# Fitting a nanobody to a chromo domain-containing protein

A phenylalanine on a surface loop offers its aromatic ring to a binder at this site on a chromo domain-containing protein from Planctomycetota. Nearby strands add a mix of hydrophobic and acidic side chains.

Target sequence: MPAKRTKLASGARVRIKPGTKIPEVPDVCADDWTGVVVEAKGRAANLQYIIEWDDETEARMPQEFIQECEQAGLFYKMACLPHTEVEAIS

Starting nanobody: EVQLVESGGGLVQPGRSLTLSCAASGFTIKGRPMGWYRQAPGKQRELVAAIGPYHTDYADSVKGRFTISRDNAKNSIYLQMNSLRPEDTALYYCAALNYSLRELNYWGQGTQVTVSS

Folding the sequences together gives this model.
């Protein structure tokens, strides 16, 4: 199904808006983290994107974030964020 | 029922190669991060290689020797292990990883790799 103007397609490159925190690790701000959209979940106001972070973003991740993700059973190279916190880039 | 079934382990001499396979059932691996972990006796389990939809990652100790791959059509991942060393001896596990606390991790039972002269 083709994405609407407000719904990004898989493979779209994105950047995270200022002030965004990773929900499962809220001590870490994801300002200007970049990656690609893997999948969109939900509809309308509840639309979220599953994002896989790029190597540049991974290089900037605090080791504490990586450790907290591993302790919580999370894969630190991906996250699920509300569409309102994500913007497309070229 | 969700299952991850590893295969391809065995006893090999140093310098040889093995390919591990992991077949998933009960869910689709497309879009999901998958990984290979290993645990040697007396050591903590460690990530060996991980593969997301677009990117891969490797432990420093295996870079250049191991290659993880994904075949979404066969719902499987693989680990090509070249130039095996005795320190690669471990129980190797396939895992379906999470990106949210609302989802469950899934693990296989493991396949033994033993590298000995």

All structures and binding outcomes here are computational predictions, not measurements. Numbering runs sequentially along each chain and follows no antibody scheme.

The nanobody starts with all three binding loops engaged. CDR1 meets the target's Phe75 and Met78, CDR2 lies across Val36, Val38 and Glu52, and CDR3 follows the stretch from Ala72 to Phe75. Each design is built from and compared with the baseline, the best design so far.

## 1. G31L and N105P

With G31L in CDR1 and N105P in CDR3, the design ranks about the same. Leu31 rests against target Val38 and Glu39, where glycine offered little contact, but Pro105 loses asparagine's hydrogen bond to the target's Gly73 backbone. Gain and loss may cancel, and neither substitution is kept.

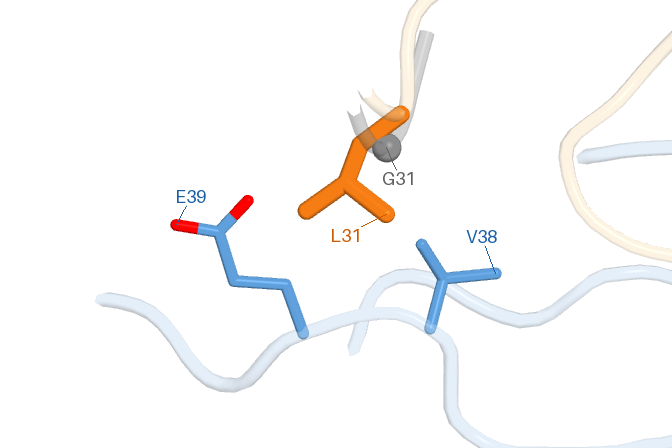
G31L beside target Val38 and Glu39, with the old side chain gray, the new one orange and target residues blue. Only one of the repeated predictions is pictured each time, with dashes for its possible hydrogen bonds; a bond that most other predictions lack is treated as absent in the text.

## 2. P33A and G52M

Pairing P33A in CDR1 with G52M in CDR2 leaves computed binding about level. Ala33 largely gives up proline's contacts with target Phe75 and Met78, while Met52 reaches both, along with Glu52. One loop seems to compensate for the other. The baseline stays.

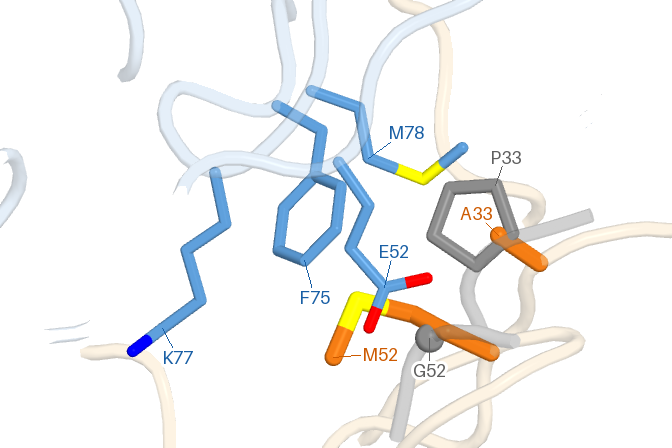
G52M and P33A with target Glu52, Phe75, Lys77 and Met78.

## 3. P53G

P53G in CDR2 makes little difference to the ranking and is dropped. Proline's packing against target Val38 and Met78 gives way to a backbone hydrogen bond with Glu52, and binder Asp57 gains a salt bridge to target Lys77. Polar gains may offset the lost hydrophobic contact.

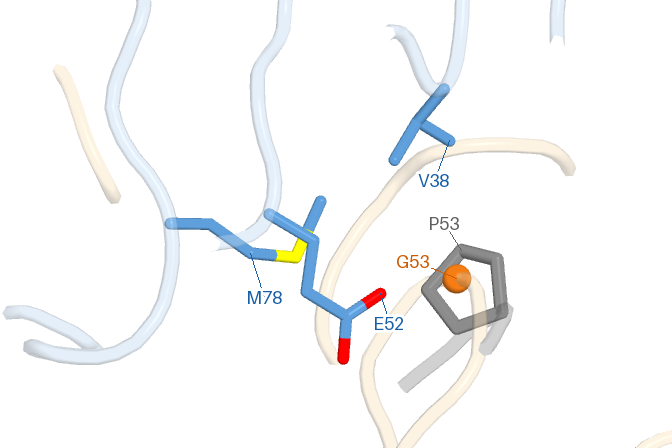
P53G near target Val38, Glu52 and Met78.

## 4. L97Y

L97Y in CDR3 ranks worse. Leu97 sits against target Phe75, and a larger, more rigid tyrosine may not fit there. That remains a guess, because the variant cannot be placed reliably on the target.

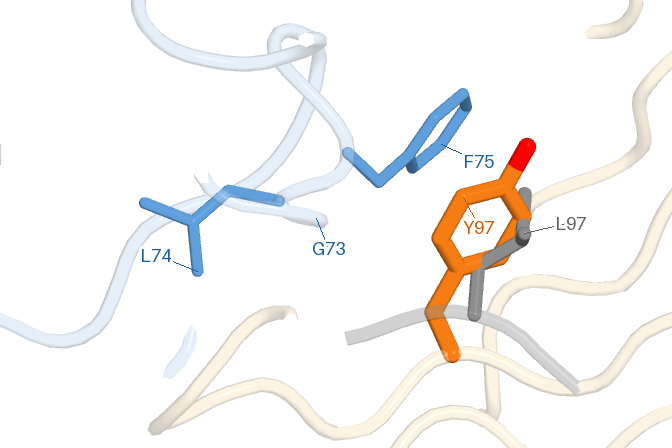
L97Y laid onto the earlier design's pose, with target Gly73, Leu74 and Phe75.

## 5. N98R

With N98R in CDR3, computed binding goes up. Like asparagine, Arg98 contacts target Leu74 and pairs backbone to backbone with Phe75. It also adds hydrogen bonds to the backbone of Ala72 and Gly73. Carbonyl oxygens near a helix end often lack partners, which probably suits arginine's long reach and multiple donors. This becomes the baseline.

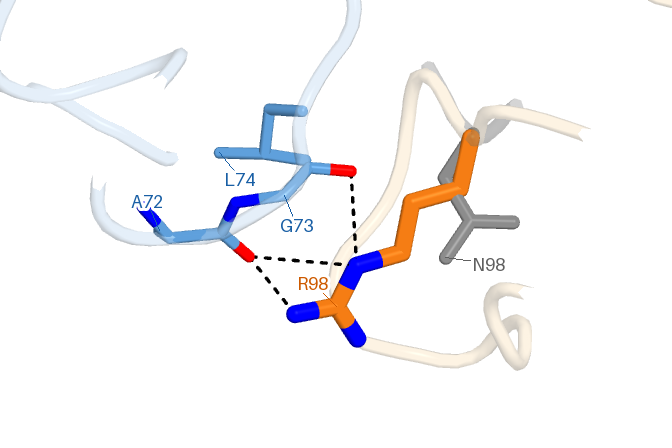
N98R beside target Ala72, Gly73 and Leu74.

## 6. G31A and Y99M

G31A in CDR1 and Y99M in CDR3 together weaken the modelled interaction. Ala31 touches target Glu39. Met99 retains tyrosine's contacts with target Ile50 and Met78, and trades Cys80 for Ala79. Losing a flat, rigid ring could be the cost, but the two substitutions cannot be separated.

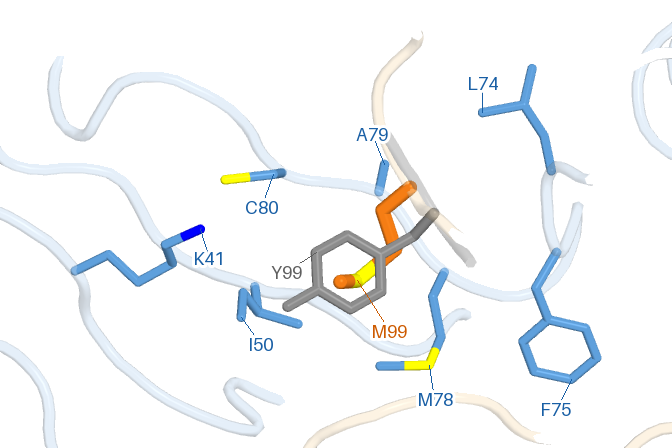
Y99M among target residues including Ile50, Met78, Ala79 and Cys80.

## 7. L101A and R102M

The CDR3 pair L101A and R102M ranks about level with the baseline and is not retained. Ala101 loses leucine's contact with target Leu74 but stays against Glu24, adding a possibly compensating backbone hydrogen bond. Neither residue at binder position 102 engages the target consistently.

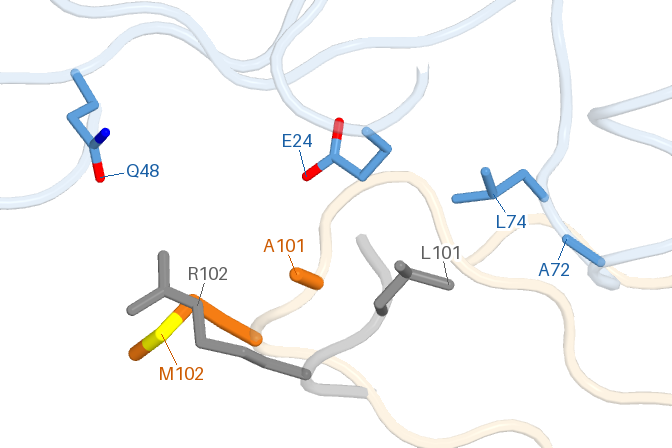
L101A and R102M with target Glu24, Gln48, Ala72 and Leu74.

## 8. A50W and R98V

When A50W in CDR2 accompanies R98V in CDR3, computed binding goes down. The variant's placement is uncertain, so only the old contacts offer clues. Tryptophan may crowd target Phe75, which alanine already touches, and valine's side chain cannot replace arginine's hydrogen bonds.

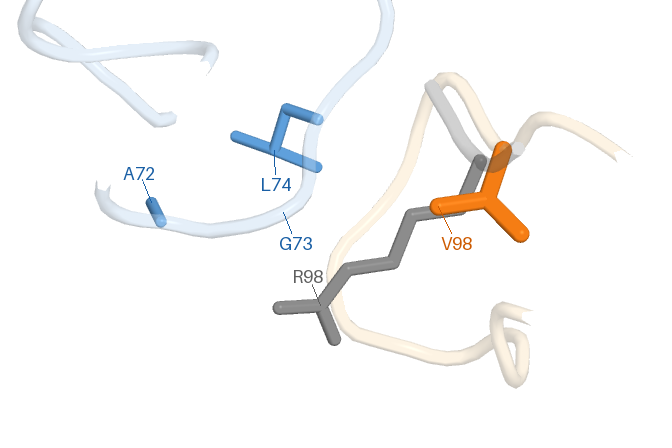
R98V near target Ala72, Gly73 and Leu74.

## 9. P53Y and Y54G

P53Y and Y54G shift a tyrosine one place along CDR2, and the modelled interaction holds roughly steady. Tyr53 takes over Tyr54's packing against target Val36, Val38 and Glu52, while Gly54 keeps the backbone hydrogen bond to Glu52. The patch apparently accepts a ring from either position. The baseline is unchanged.

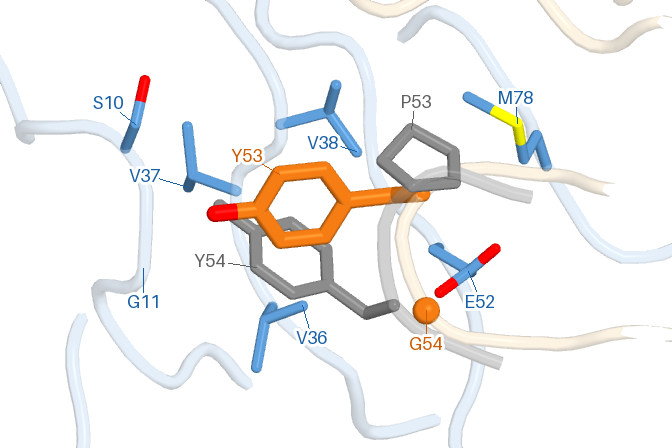
P53Y and Y54G with target residues including Gly11, Val36, Val38 and Glu52.

## 10. L97I and R98Y

Combining L97I and R98Y in CDR3 gives a design that ranks far worse. No dependable bound structure emerges. Isoleucine branches closer to the backbone than leucine and may sit poorly against target Phe75, while tyrosine is unlikely to reproduce arginine's bonds to Ala72 and Gly73.

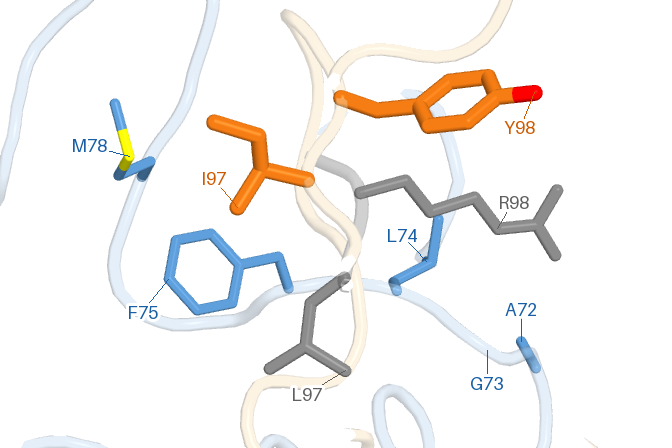
R98Y and L97I with target Ala72, Gly73, Leu74, Phe75 and Met78.

## 11. P33I and R98T

With P33I in CDR1 and R98T in CDR3, the modelled interaction gets weaker. How this variant would sit is unclear. Threonine is probably too short to reach arginine's partners, and isoleucine may disturb proline's fit against target Phe75 and Met78.

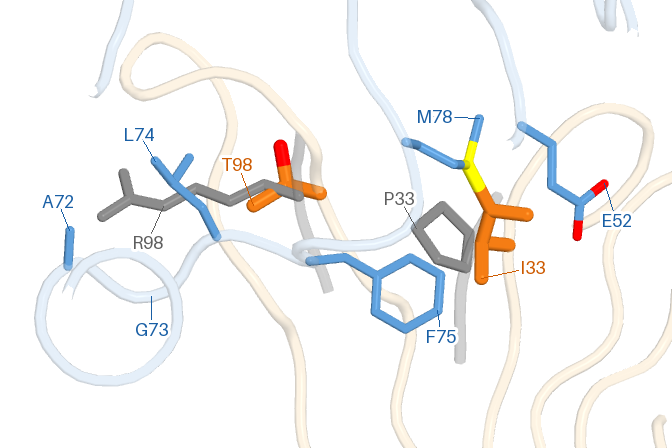
R98T and P33I with target residues including Ala72, Gly73, Phe75 and Met78.

## 12. G52A and Y99F

Combining G52A in CDR2 and Y99F in CDR3 gives a design that ranks far better. Ala52 settles against target Phe75, which glycine only grazed, while binder Ala50 loses that contact. Phe99 stays on target Ile50 and Met78 and exchanges Cys80 for Ala79.

Adding a methyl and removing a hydroxyl both plausibly suit this hydrophobic surface, though neither can take sole credit. Met99 had the same partners in design 6, so those contacts alone do not explain the gain. Both substitutions join Arg98 in the baseline.

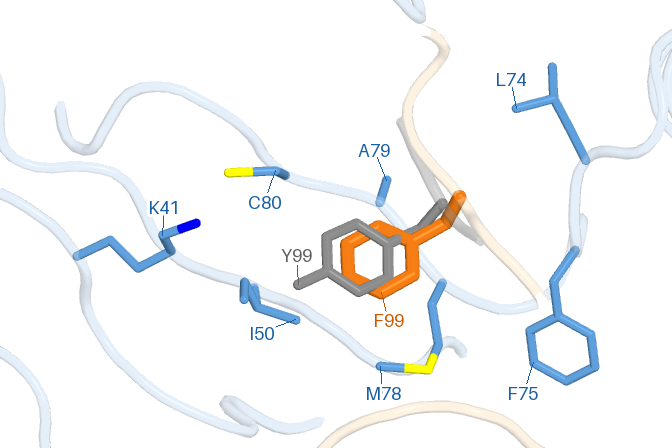
Y99F among target residues including Ile50, Met78, Ala79 and Cys80.

## 13. P33L and L101Y

P33L in CDR1 plus L101Y in CDR3 sends computed binding sharply down. Both positions keep their partners, and Tyr101 adds target Ala72. Elsewhere, contacts shift: among other changes, binder Ala52 leaves target Phe75 and binder Pro53 leaves Met78. The bulkier residues may displace CDR2, although the contacts hardly account for so large a drop.

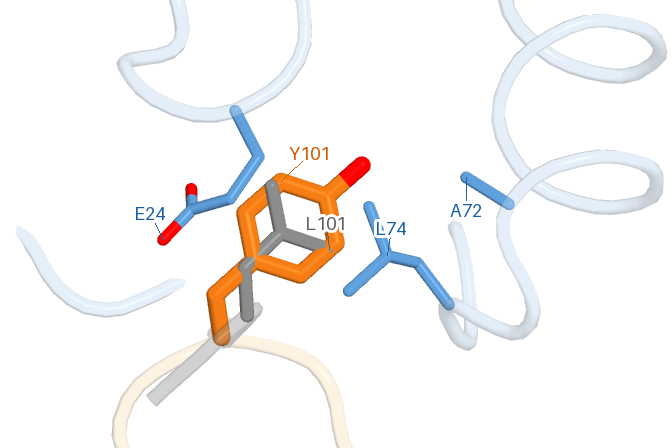
L101Y beside target Glu24, Ala72 and Leu74.

## 14. L101G and N105E

The design carrying L101G and N105E, both in CDR3, ranks worse. Gly101 makes a backbone hydrogen bond to target Glu24 but loses leucine's packing. Binder positions 105 and 98 both lose their hydrogen bonds to the target's Gly73 backbone. Charged glutamate cannot donate such a bond, which may contribute to the decline.

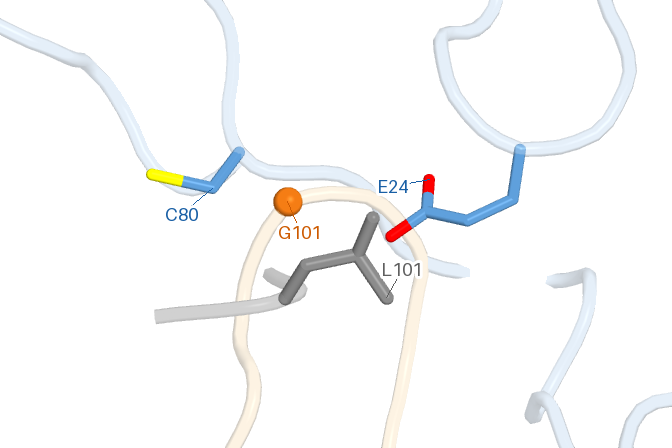
L101G with target Glu24 and Cys80, the old binder laid onto the new pose.

## 15. G31N and H55S

G31N in CDR1 and H55S in CDR2 together strengthen the modelled interaction. Where glycine only brushed the surface, Asn31 lies against target Val38 and hydrogen-bonds to Glu39. Ser55 gives up histidine's packing against target Glu52, keeps the hydrogen bonds to it and adds one to Lys77, which loses its salt bridge to binder Asp57.

Small polar side chains seem to suit these charged neighbours, though either substitution could drive the gain. Both enter the baseline.

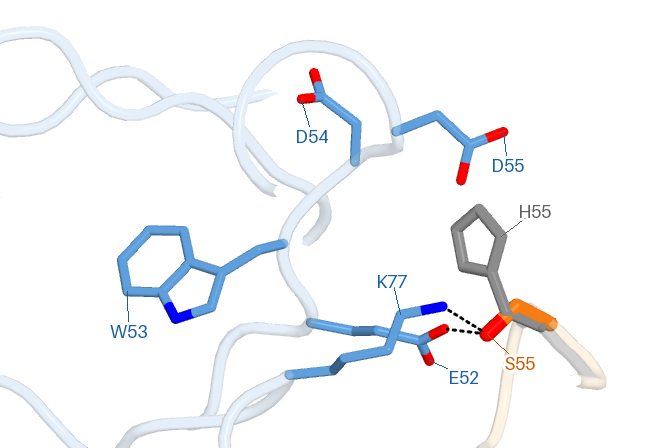
H55S with target Glu52, Trp53, Asp54, Asp55 and Lys77.

## 16. Y54S

After Y54S in CDR2, computed binding goes down. Serine hydrogen-bonds to target Glu52 but forfeits tyrosine's packing across Val36, Val37 and Val38, along with its bonds to the Gly11 and Val37 backbone. Unlike in design 9, no neighbouring ring steps in, which likely explains the difference. Tyr54 stays.

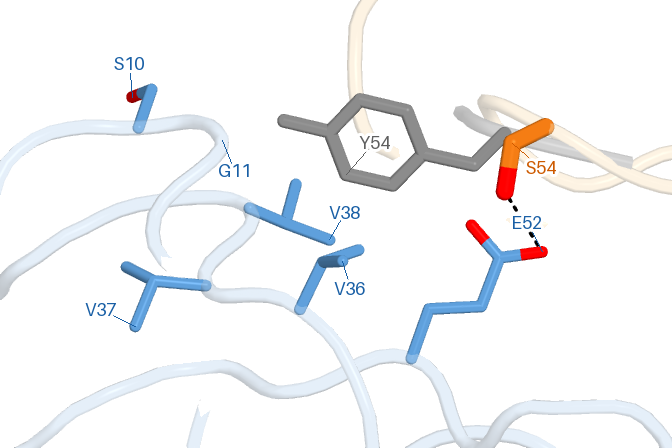
Y54S with target Ser10, Gly11, Val36, Val37, Val38 and Glu52.

## What this target wants from a binder

Design 15 is the overall best, carrying G31N, G52A, H55S, N98R and Y99F. It ranks far better than the starting nanobody, and its interface is predicted with confidence.

Final nanobody: EVQLVESGGGLVQPGRSLTLSCAASGFTIKNRPMGWYRQAPGKQRELVAAIAPYSTDYADSVKGRFTISRDNAKNSIYLQMNSLRPEDTALYYCAALRFSLRELNYWGQGTQVTVSS

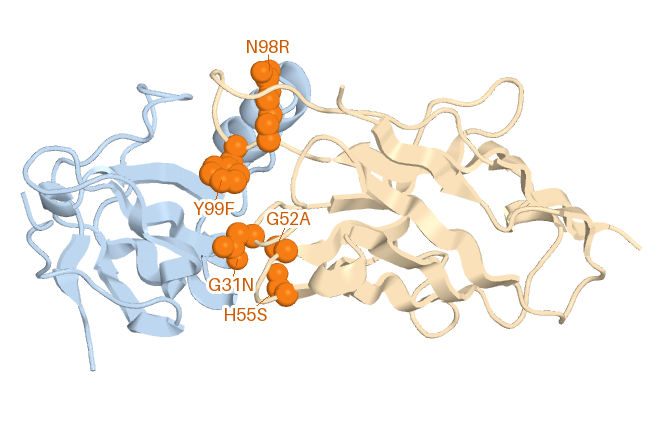
The final complex, with the target pale blue, the binder pale orange and side chains that differ from the start as orange spheres.

The predictions favor compact hydrophobic residues around target Phe75 and Met78, supplied here by binder Pro33, Ala52 and Leu97. They also favor two aromatic rings: Phe99 against target Ile50 and Met78, and a tyrosine over Val36 and Val38, from binder position 54 or, in a paired swap, 53.

Around that core, the favored side chains make hydrogen bonds. The clearest case is Arg98, the only improvement tested alone, which reaches the target backbone at Ala72 and Gly73. Binder Asn105 also bonds to Gly73, while Asn31 and Ser55 provide small polar partners for target Glu39, Glu52 and Lys77.

The predictions argue against tyrosine at binder position 97 and against leaving the target's valines without a ring. Replacing Arg98, enlarging Pro33 or putting tryptophan at position 50 also looks unfavorable, though that evidence comes entirely from paired substitutions.